# Reshaping a nanobody against a ferredoxin domain

A tyrosine stood out from a helix of the target, where the CDR1 and CDR3 loops of a nanobody (VHH) both reached it. The target was a (2Fe-2S) ferredoxin domain-containing protein from Eubacteriales, possibly just one domain of it. All structures and outcomes here were computed, and experiments might show different effects on binding.

Target sequence: MKFSVCVGSACHVKGSYNVLLTLRQLVEEYSLHDQVEVAQMFCDGECVEGVKVRIDDQEIVSLTGAGTRDFFFEKCGHLIEQQ

Starting nanobody: QVKLEESGGGLVQAGGSLRLSCAASGSTSSLDLMGWFRQAPGKEREFVADIIIANGRTYYADSVKGRFTIYRDNYKNTVYLQMNSLKPEDTAVYYCNAGSKKSNGVYWGQGTQVTVSS

The predicted pose of the binder on its target:
């Protein structure tokens, strides 16, 4: 599974590095380095609803810093349970 | 404030190697990551690699995995990008970037040109 977090100027104002670093911290906390990759990207879009995150080079969602932990467990919770 | 200064760009033949350097100065104690993006003519800027300052963990774009290595000098606020097995499609301006969660800071260098001839 791969998350690509937009760090463009519009998303920067919405807290892109808070989202990025929170996801990377959760991957470390649950030892998911071999199964979950968290990368940066430059999106060409507006970050009106939050920070844009691309999932597996396909789906794009919008996140806030506050919503990032719940998002991680929604997408990765099954990986934690298999340990 | 943080200033980033890139160096090491140049002209190299396909299959060759280059090492880029990015030196950070100023209020560097708040930095959480340093890394590299690149932008080829007519294309959007794309992620290349980054490194987490606290634990040294590295992340790479798929297009460069196995060919590029990012690493940090423990004695300086300097990050290096070792680029091996270079291809013409690696031709771009390479930008250093750095980020801080606490200060919500994003910093960019001025860029260094890498040109890979076939």
């Amino acid at each position: 599974m791969k998350f690509s977090v937009c760090v463009g100027s519009a998303c920067h104002v919405k807290g892109s590095y808070n989202v990025l670093l929170t996801l990377r911290q959760l991957v470390e906390e649950y030892s998911l380095h071999d199964q979950v990759e968290v990368a940066q990207m430059f999106c060409d879009g507006e970050c009106v609803e939050g920070v844009k995150v691309r999932i597996d080079d396909q789906e794009i969602v919008s996140l806030t810093g506050a919503g990032t932990r719940d998002f991680f467990f929604e997408k990765c919770g099954h990986l934690i349970e298999q340990q | 404030q943080v200033k980033l200064e890139e160096s090491g760009g140049g002209l190299v033949q396909a299959g060759g190697s280059l090492r880029l350097s990015c030196a950070a100065s100023g209020s560097t104690s708040s930095l959480d990551l340093m890394g590299w993006f690149r932008q080829a003519p007519g294309k959007e800027r794309e992620f290349v690699a980054d490194i987490i300052i606290a634990n040294g963990r590295t992340y790479y774009a798929d297009s460069v995995k196995g060919r590029f290595t990012i690493y940090r000098d423990n004695y300086k606020n300097t990050v290096y990008l070792q680029m091996n097995s270079l291809k013409p499609e690696d031709t771009a301006v390479y930008y250093c970037n750095a980020g801080s969660k606490k200060s919500n800071g994003v910093y960019w260098g001025q860029g260094t040109q890498v040109t890979v001839s076939s």

Numbering runs sequentially along each chain and follows no antibody scheme. The tyrosine, target Y17, met binder L33, N97 and V106. The binder's CDR2 faced target R24 and E28 farther along the helix, while its framework residues F37, R45, F47 and W108 covered a patch around target Q40 and F42. A script chose the changes, and each step was made on the best design so far, called the current lead.

## 1. D50→S and G99→Y

Binder D50, in CDR2, formed a salt bridge with target R24 and a hydrogen bond to target Q40. Binder G99, in CDR3, only grazed target Y17.

With serine and tyrosine in their places, the design was far less likely to bind, by the model, and was dropped. No reliable pose emerged. Serine lacks the charge to pair with arginine, and tyrosine needs much more room than glycine, so either change could have been responsible.

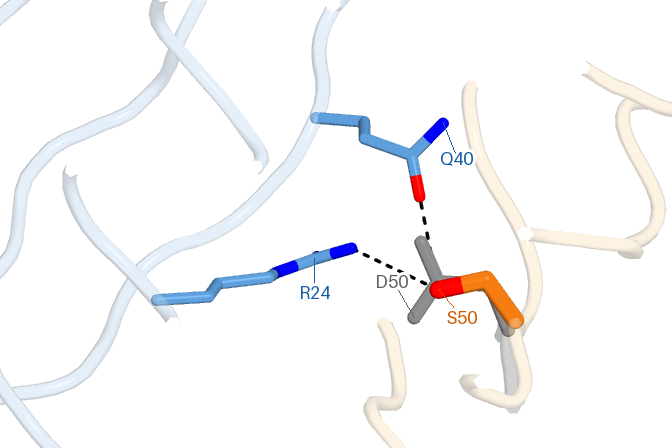
Binder D50→S beside target R24 and Q40, with the old side chain gray, the new one orange and the target's residues blue. These views use one predicted model apiece and draw its polar contacts as dashes; some don't hold up in repeat predictions, and the text doesn't count them.

## 2. V106→L

Binder V106, in CDR3, rested against target H12 and Y17. Lengthening it to leucine left the design about level by the score, and the starting nanobody remained the current lead.

Leucine kept the same partners, although binder K101 lost its hydrogen bond to target T22. The position seemed to accept either aliphatic side chain against these rings.

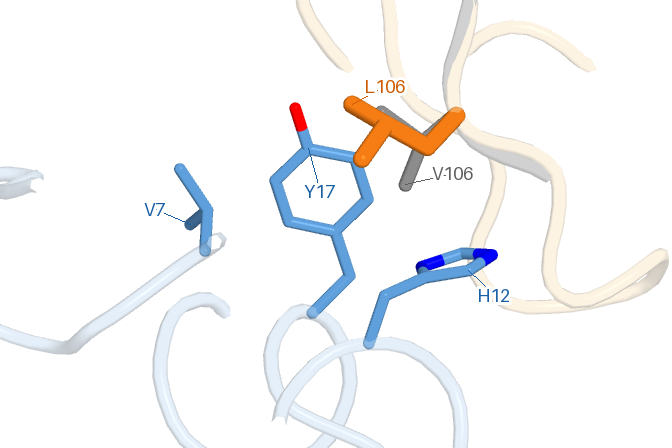
Binder V106→L with target V7, H12 and Y17.

## 3. D50→N and Y59→R

Both changes lay in CDR2. Binder D50 paired with target R24 and hydrogen-bonded to target Q40, while binder Y59 leaned on that same arginine.

The result was a large predicted loss, and neither change was kept. The model could not place the binder with confidence. Asparagine preserves the shape of aspartate without its charge, and a new arginine might repel target R24, but the step did not separate these effects.

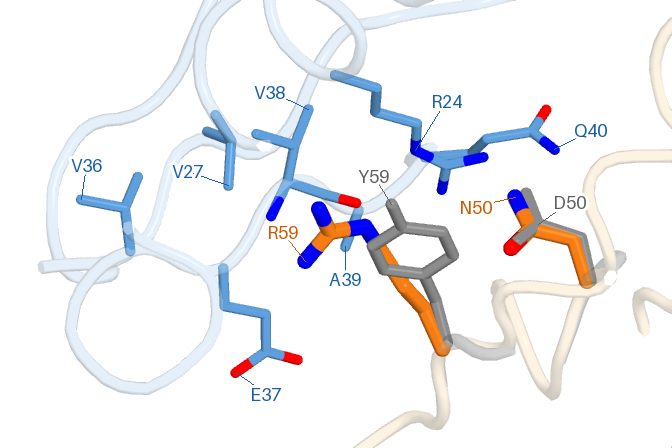
Binder D50→N and Y59→R laid onto the earlier pose, near target R24, E37, V38, A39 and Q40.

## 4. L33→P

In CDR1, binder L33 made hydrophobic contact with target Y17 and L21. The proline variant was inferior by the score and was set aside.

Proline still met target Y17 but exchanged target L21 for L20. In CDR3, binder K101 lost its contacts with target N18, L21 and T22. The short, rigid residue may have altered how the loops sat on the helix.

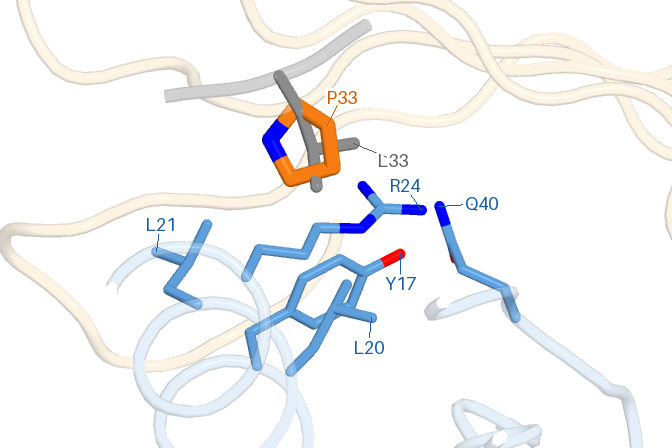
Binder L33→P among target Y17, L20, L21, R24 and Q40.

## 5. N55→H

Binder N55, in CDR2, made only glancing contact with target E28. With histidine there, the design was about as likely to bind, by the model, and the current lead stood.

The ring settled against target E28, and binder K101 gained packing with target T22. This extra contact apparently added little.

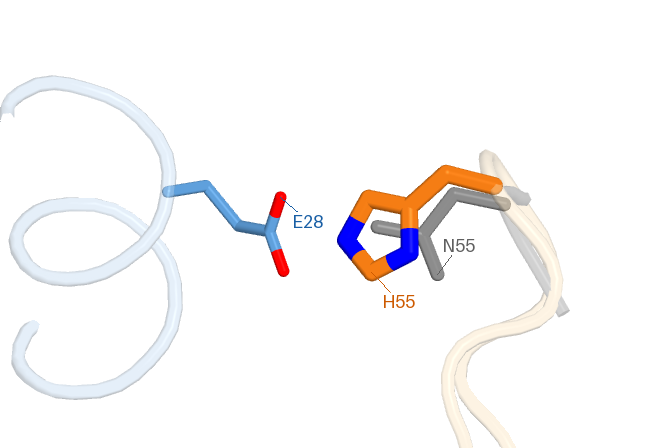
Binder N55→H next to target E28.

## 6. R57→G

Binder R57, in CDR2, lay against target E28 and H33, with a salt bridge to the first and a hydrogen bond to the second. Removing its side chain brought no clear predicted gain or loss, so the arginine stayed.

Glycine made no lasting contact, and binder K101 lost its hydrogen bond to target T22. Salt bridges can contribute little when water solvates the separated charges well, which may have been the case here.

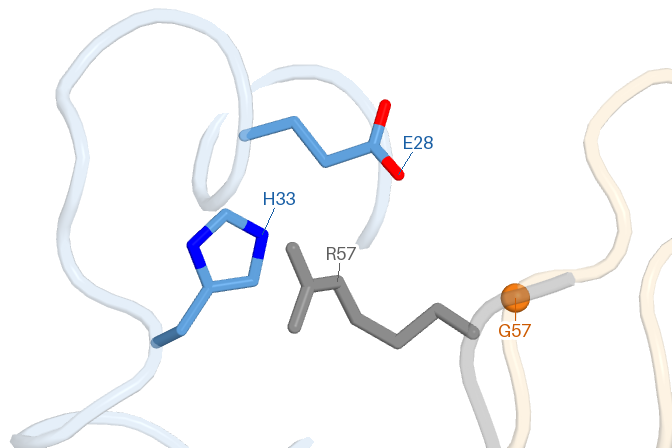
Binder R57→G with target E28 and H33.

## 7. A98→S and S100→A

Binder A98 and S100, both in CDR3, scarcely reached target Y17. Swapping their identities made the design more likely to bind, by the model, and it became the current lead.

The new residues were just as marginal to target Y17, so the contacts did not explain the improvement. An effect on loop conformation was possible, and neither change could be credited alone.

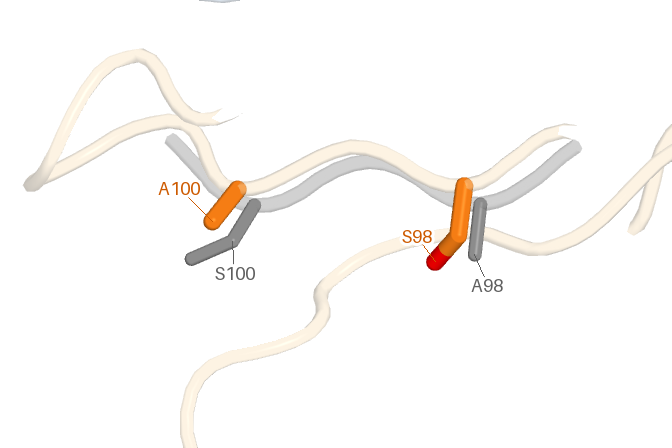
Binder A98→S and S100→A, with no target residue close enough to be drawn.

## 8. Y59→K and G105→I

Binder Y59 rested on target R24, and binder G105, in CDR3, brushed target Y17. The variant was neither superior nor inferior by the score and was not adopted.

Lysine reached target E37 and formed a salt bridge, while isoleucine just grazed target H12. Elsewhere, binder F47 left target A39, binder K101 lost its hydrogen bond to target T22, and binder N104 lost its bond to the backbone of target H12. These gains and losses may have offset each other.

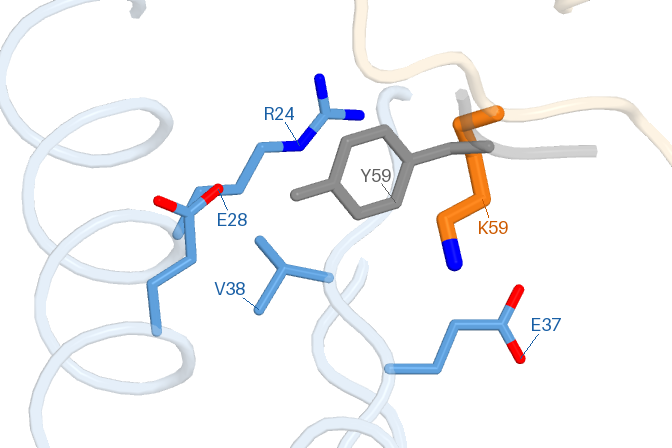
Binder Y59→K with target R24, E28, E37 and V38.

## 9. R57→V

Valine replaced binder R57, which bridged to target E28 and hydrogen-bonded to target H33. The predicted chance of binding was essentially unchanged, and the current lead was retained.

Valine found no stable partner, and binder N104 lost its contacts with target H12 and G15. As with glycine, the result suggested that the arginine's interactions were dispensable.

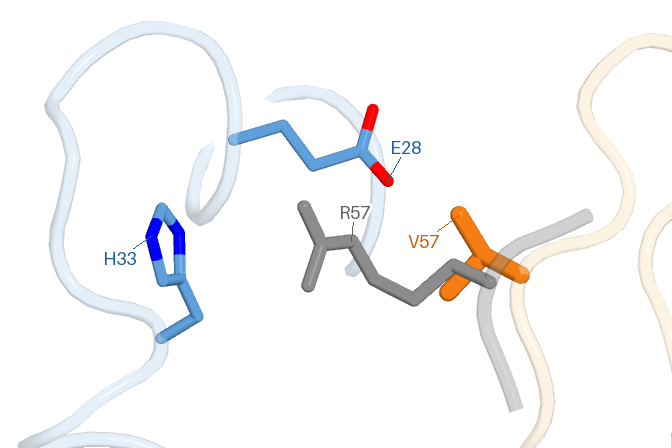
Binder R57→V near target E28 and H33.

## 10. D50→L

Binder D50, the partner of target R24 and Q40, became leucine with no accompanying change. The design was far inferior by the score and was discarded.

It had no trustworthy pose. Leucine branches like aspartate, but its side chain can neither balance a charge nor accept a hydrogen bond. The carboxylate's interactions therefore appeared central to this interface.

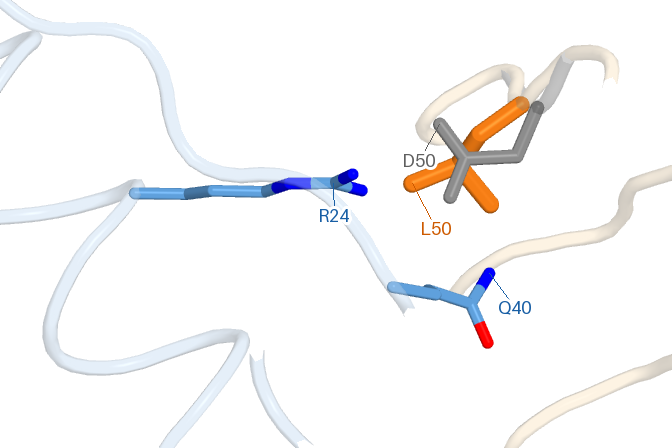
Binder D50→L laid onto the earlier pose, with target R24 and Q40.

## 11. R57→G and N104→S

Binder R57 engaged target E28 and H33. Binder N104, in CDR3, hydrogen-bonded to the backbone of target H12 and lay against target G15. The doubly changed design was about equally likely to bind, by the model, and did not replace the current lead.

Glycine held no steady contact, serine only skimmed target V13, and the bond from binder K101 to target T22 disappeared. The asparagine's contacts, like the arginine's, seemed unnecessary.

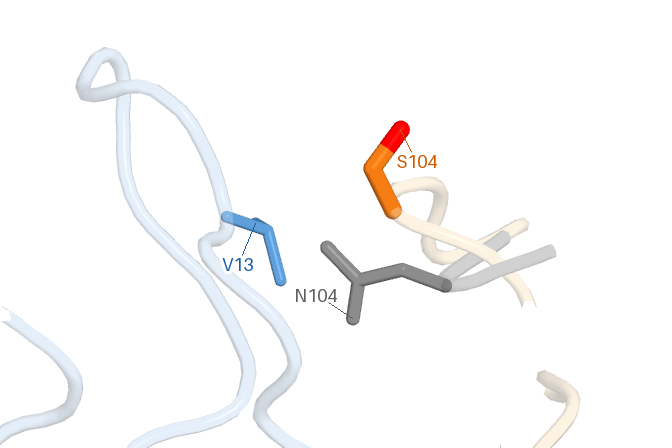
Binder N104→S near target V13, with the old binder laid onto the new pose.

## 12. D50→F

Phenylalanine took the place of binder D50, which linked target R24 and Q40. A large predicted loss followed, and the aspartate was kept.

The model settled on no dependable arrangement of the complex. An aromatic ring can stack with arginine, but here it apparently could not replace the charge pair, and its bulk may have added strain.

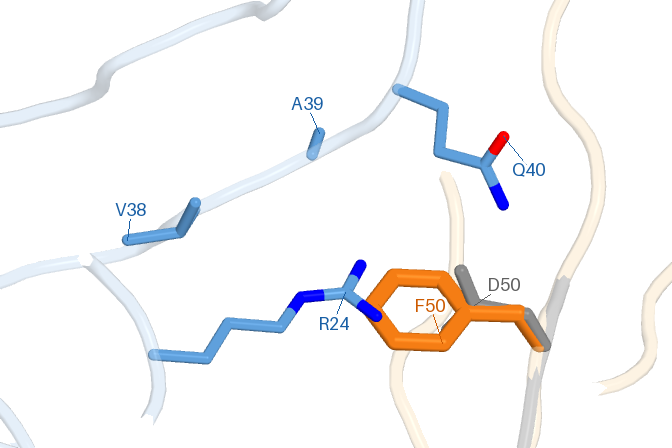
Binder D50→F laid onto the earlier pose, with target R24, V38, A39 and Q40.

## 13. D50→I and R57→K

This step changed both salt-bridging residues of CDR2: binder D50, which contacted target R24 and Q40, and binder R57, which contacted target E28 and H33. By the model, the variant was far less likely to bind, and it was rejected.

Its pose was too uncertain to read. Since position 57 had tolerated more drastic changes than lysine, loss of the aspartate was the likelier cause, although this step did not isolate it.

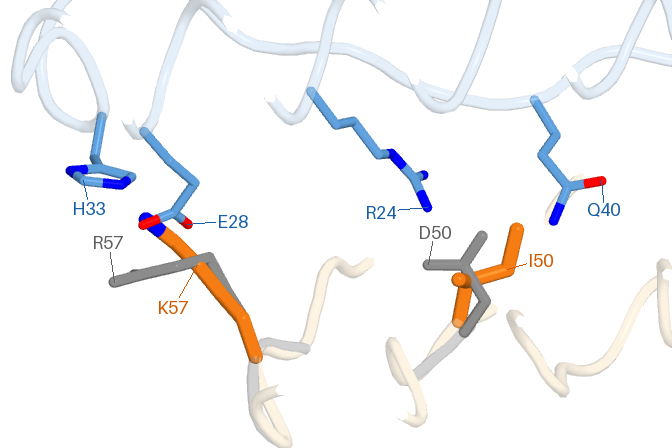
Binder D50→I and R57→K laid onto the earlier pose, with target R24, E28, H33 and Q40.

## 14. L33→E and I52→V

In the current lead, binder L33 sat against target Y17, while binder I52, in CDR2, lightly touched target L21 and R24. The pair of changes was far inferior by the score and went no further.

Glutamate stayed against target Y17 and hydrogen-bonded to it and to target Q40, while valine grazed target R24. Placing a charge in a largely hydrophobic spot may have cost more than the new bonds returned. A contribution from I52→V could not be excluded.

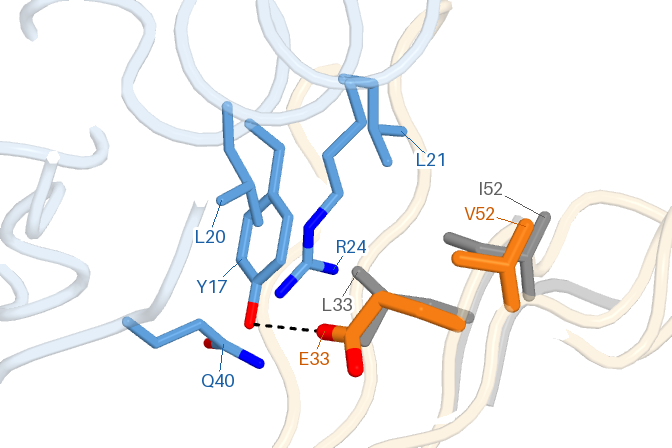
Binder L33→E and I52→V with target Y17, L20, L21, R24 and Q40.

## 15. N104→P

Proline replaced binder N104, which bonded to the backbone of target H12 and rested on target G15. This gave a predicted gain, and the variant became the current lead.

Proline made only faint contact with target H12 and V13, and binder K101 lost its bond to target T22, so the contacts offered no explanation. Serine had also shed the asparagine's contacts, alongside R57→G, without benefit. Proline may have helped by restricting CDR3 to a suitable shape.

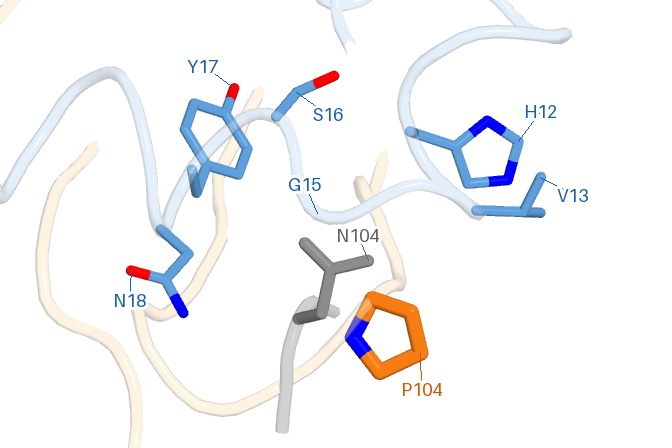
Binder N104→P with target H12, V13, G15, S16, Y17 and N18.

## 16. Y59→S and G99→K

Binder Y59 lay on target R24, and binder G99 was at the fringe of target Y17. Changing both caused a large predicted loss, leaving the current lead in place.

Serine hardly reached target R24 and V38, while lysine pressed against target Y17. Binder N97 lost a hydrogen bond to target Q40, and binder K101 came away from target N18 and L21. A long side chain at position 99 may have displaced CDR3, but reduced packing at position 59 could also have mattered.

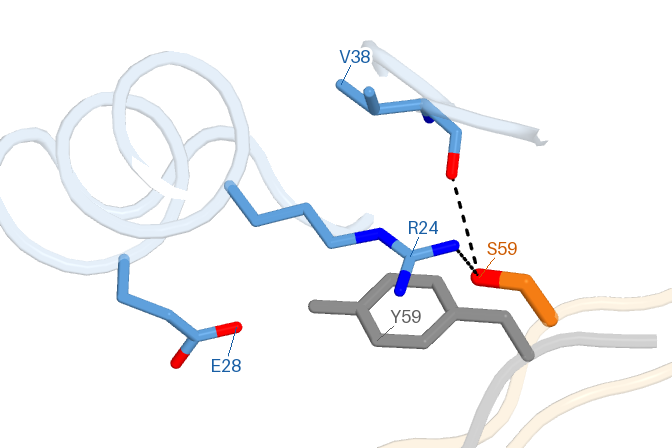
Binder Y59→S with target R24, E28 and V38.

## 17. L33→N

Binder L33, in contact with target Y17, became asparagine, which is similar in size but polar. The design was far less likely to bind, by the model, and was not carried forward.

No convincing pose was found. This single change suggested that the position needed hydrophobic character, and that even uncharged polarity suited it poorly.

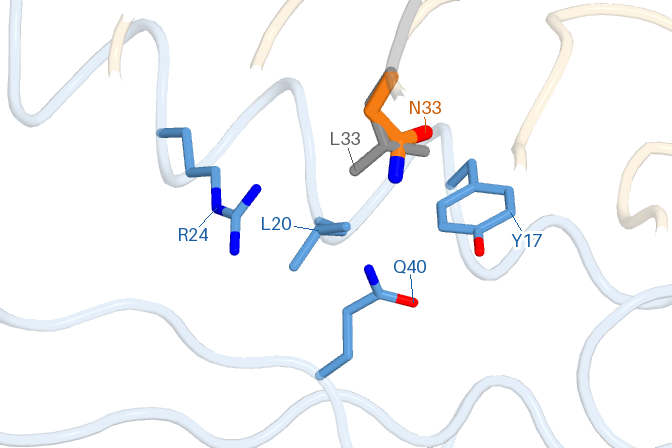
Binder L33→N laid onto the earlier pose, with target Y17, L20, R24 and Q40.

## 18. L33→I and Y59→L

Binder L33 rested against target Y17, and binder Y59 against target R24. The variant was superior by the score and became the current lead.

Isoleucine kept the contact with target Y17. Leucine at position 59 lay against target E37 and A39, while binder F47 lost its contact with target A39. The aliphatic side chains may have fitted these surfaces better, but neither change was tested alone.

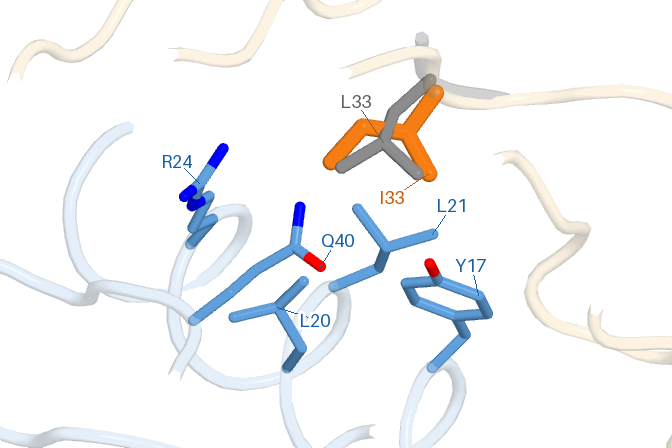
Binder L33→I with target Y17, L20, L21, R24 and Q40.

## The resulting design

The design from step 18 was the best overall, carrying L33→I, Y59→L, A98→S, S100→A and N104→P. It was far superior to the start by the score, and its interface was predicted with confidence.

Final nanobody: QVKLEESGGGLVQAGGSLRLSCAASGSTSSLDIMGWFRQAPGKEREFVADIIIANGRTLYADSVKGRFTIYRDNYKNTVYLQMNSLKPEDTAVYYCNSGAKKSPGVYWGQGTQVTVSS

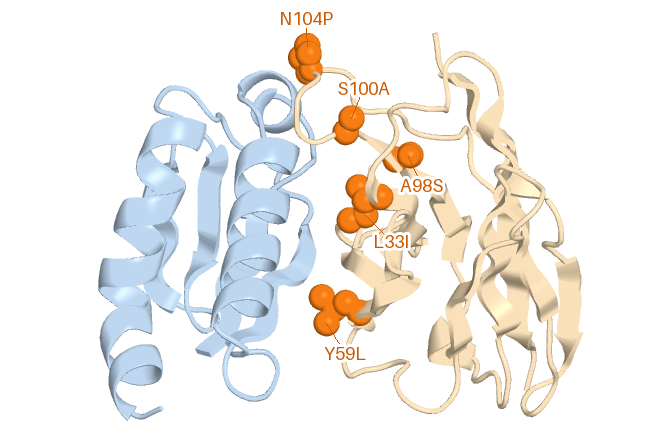
The whole final complex, with the target pale blue, the binder pale orange and the side chains that differ from the start as orange spheres.

## What this target wants from a binder

The predictions most clearly favored aspartate at binder position 50, facing target R24 and Q40, and leucine or isoleucine at binder position 33, against target Y17. Every variant lacking that aspartate showed a large predicted loss. The modelled interface also used binder F37, R45, F47 and W108 around target Q40 and F42, and binder N97 between target Y17 and Q40, though none of these was varied.

In CDR3, the predictions favored proline at 104 and the combination of serine at 98 with alanine at 100, despite their slight contact with the target. Valine or leucine served at 106. In CDR2, leucine at 59 was favored together with isoleucine at 33 in CDR1, while positions 55 and 57 tolerated the changes tested alone.

The predictions argued against removing the binder's negative charge at 50 and against proline or polar side chains at 33. Large residues at 99 were also suspect, although they appeared only alongside other changes, so glycine remained the safer choice there.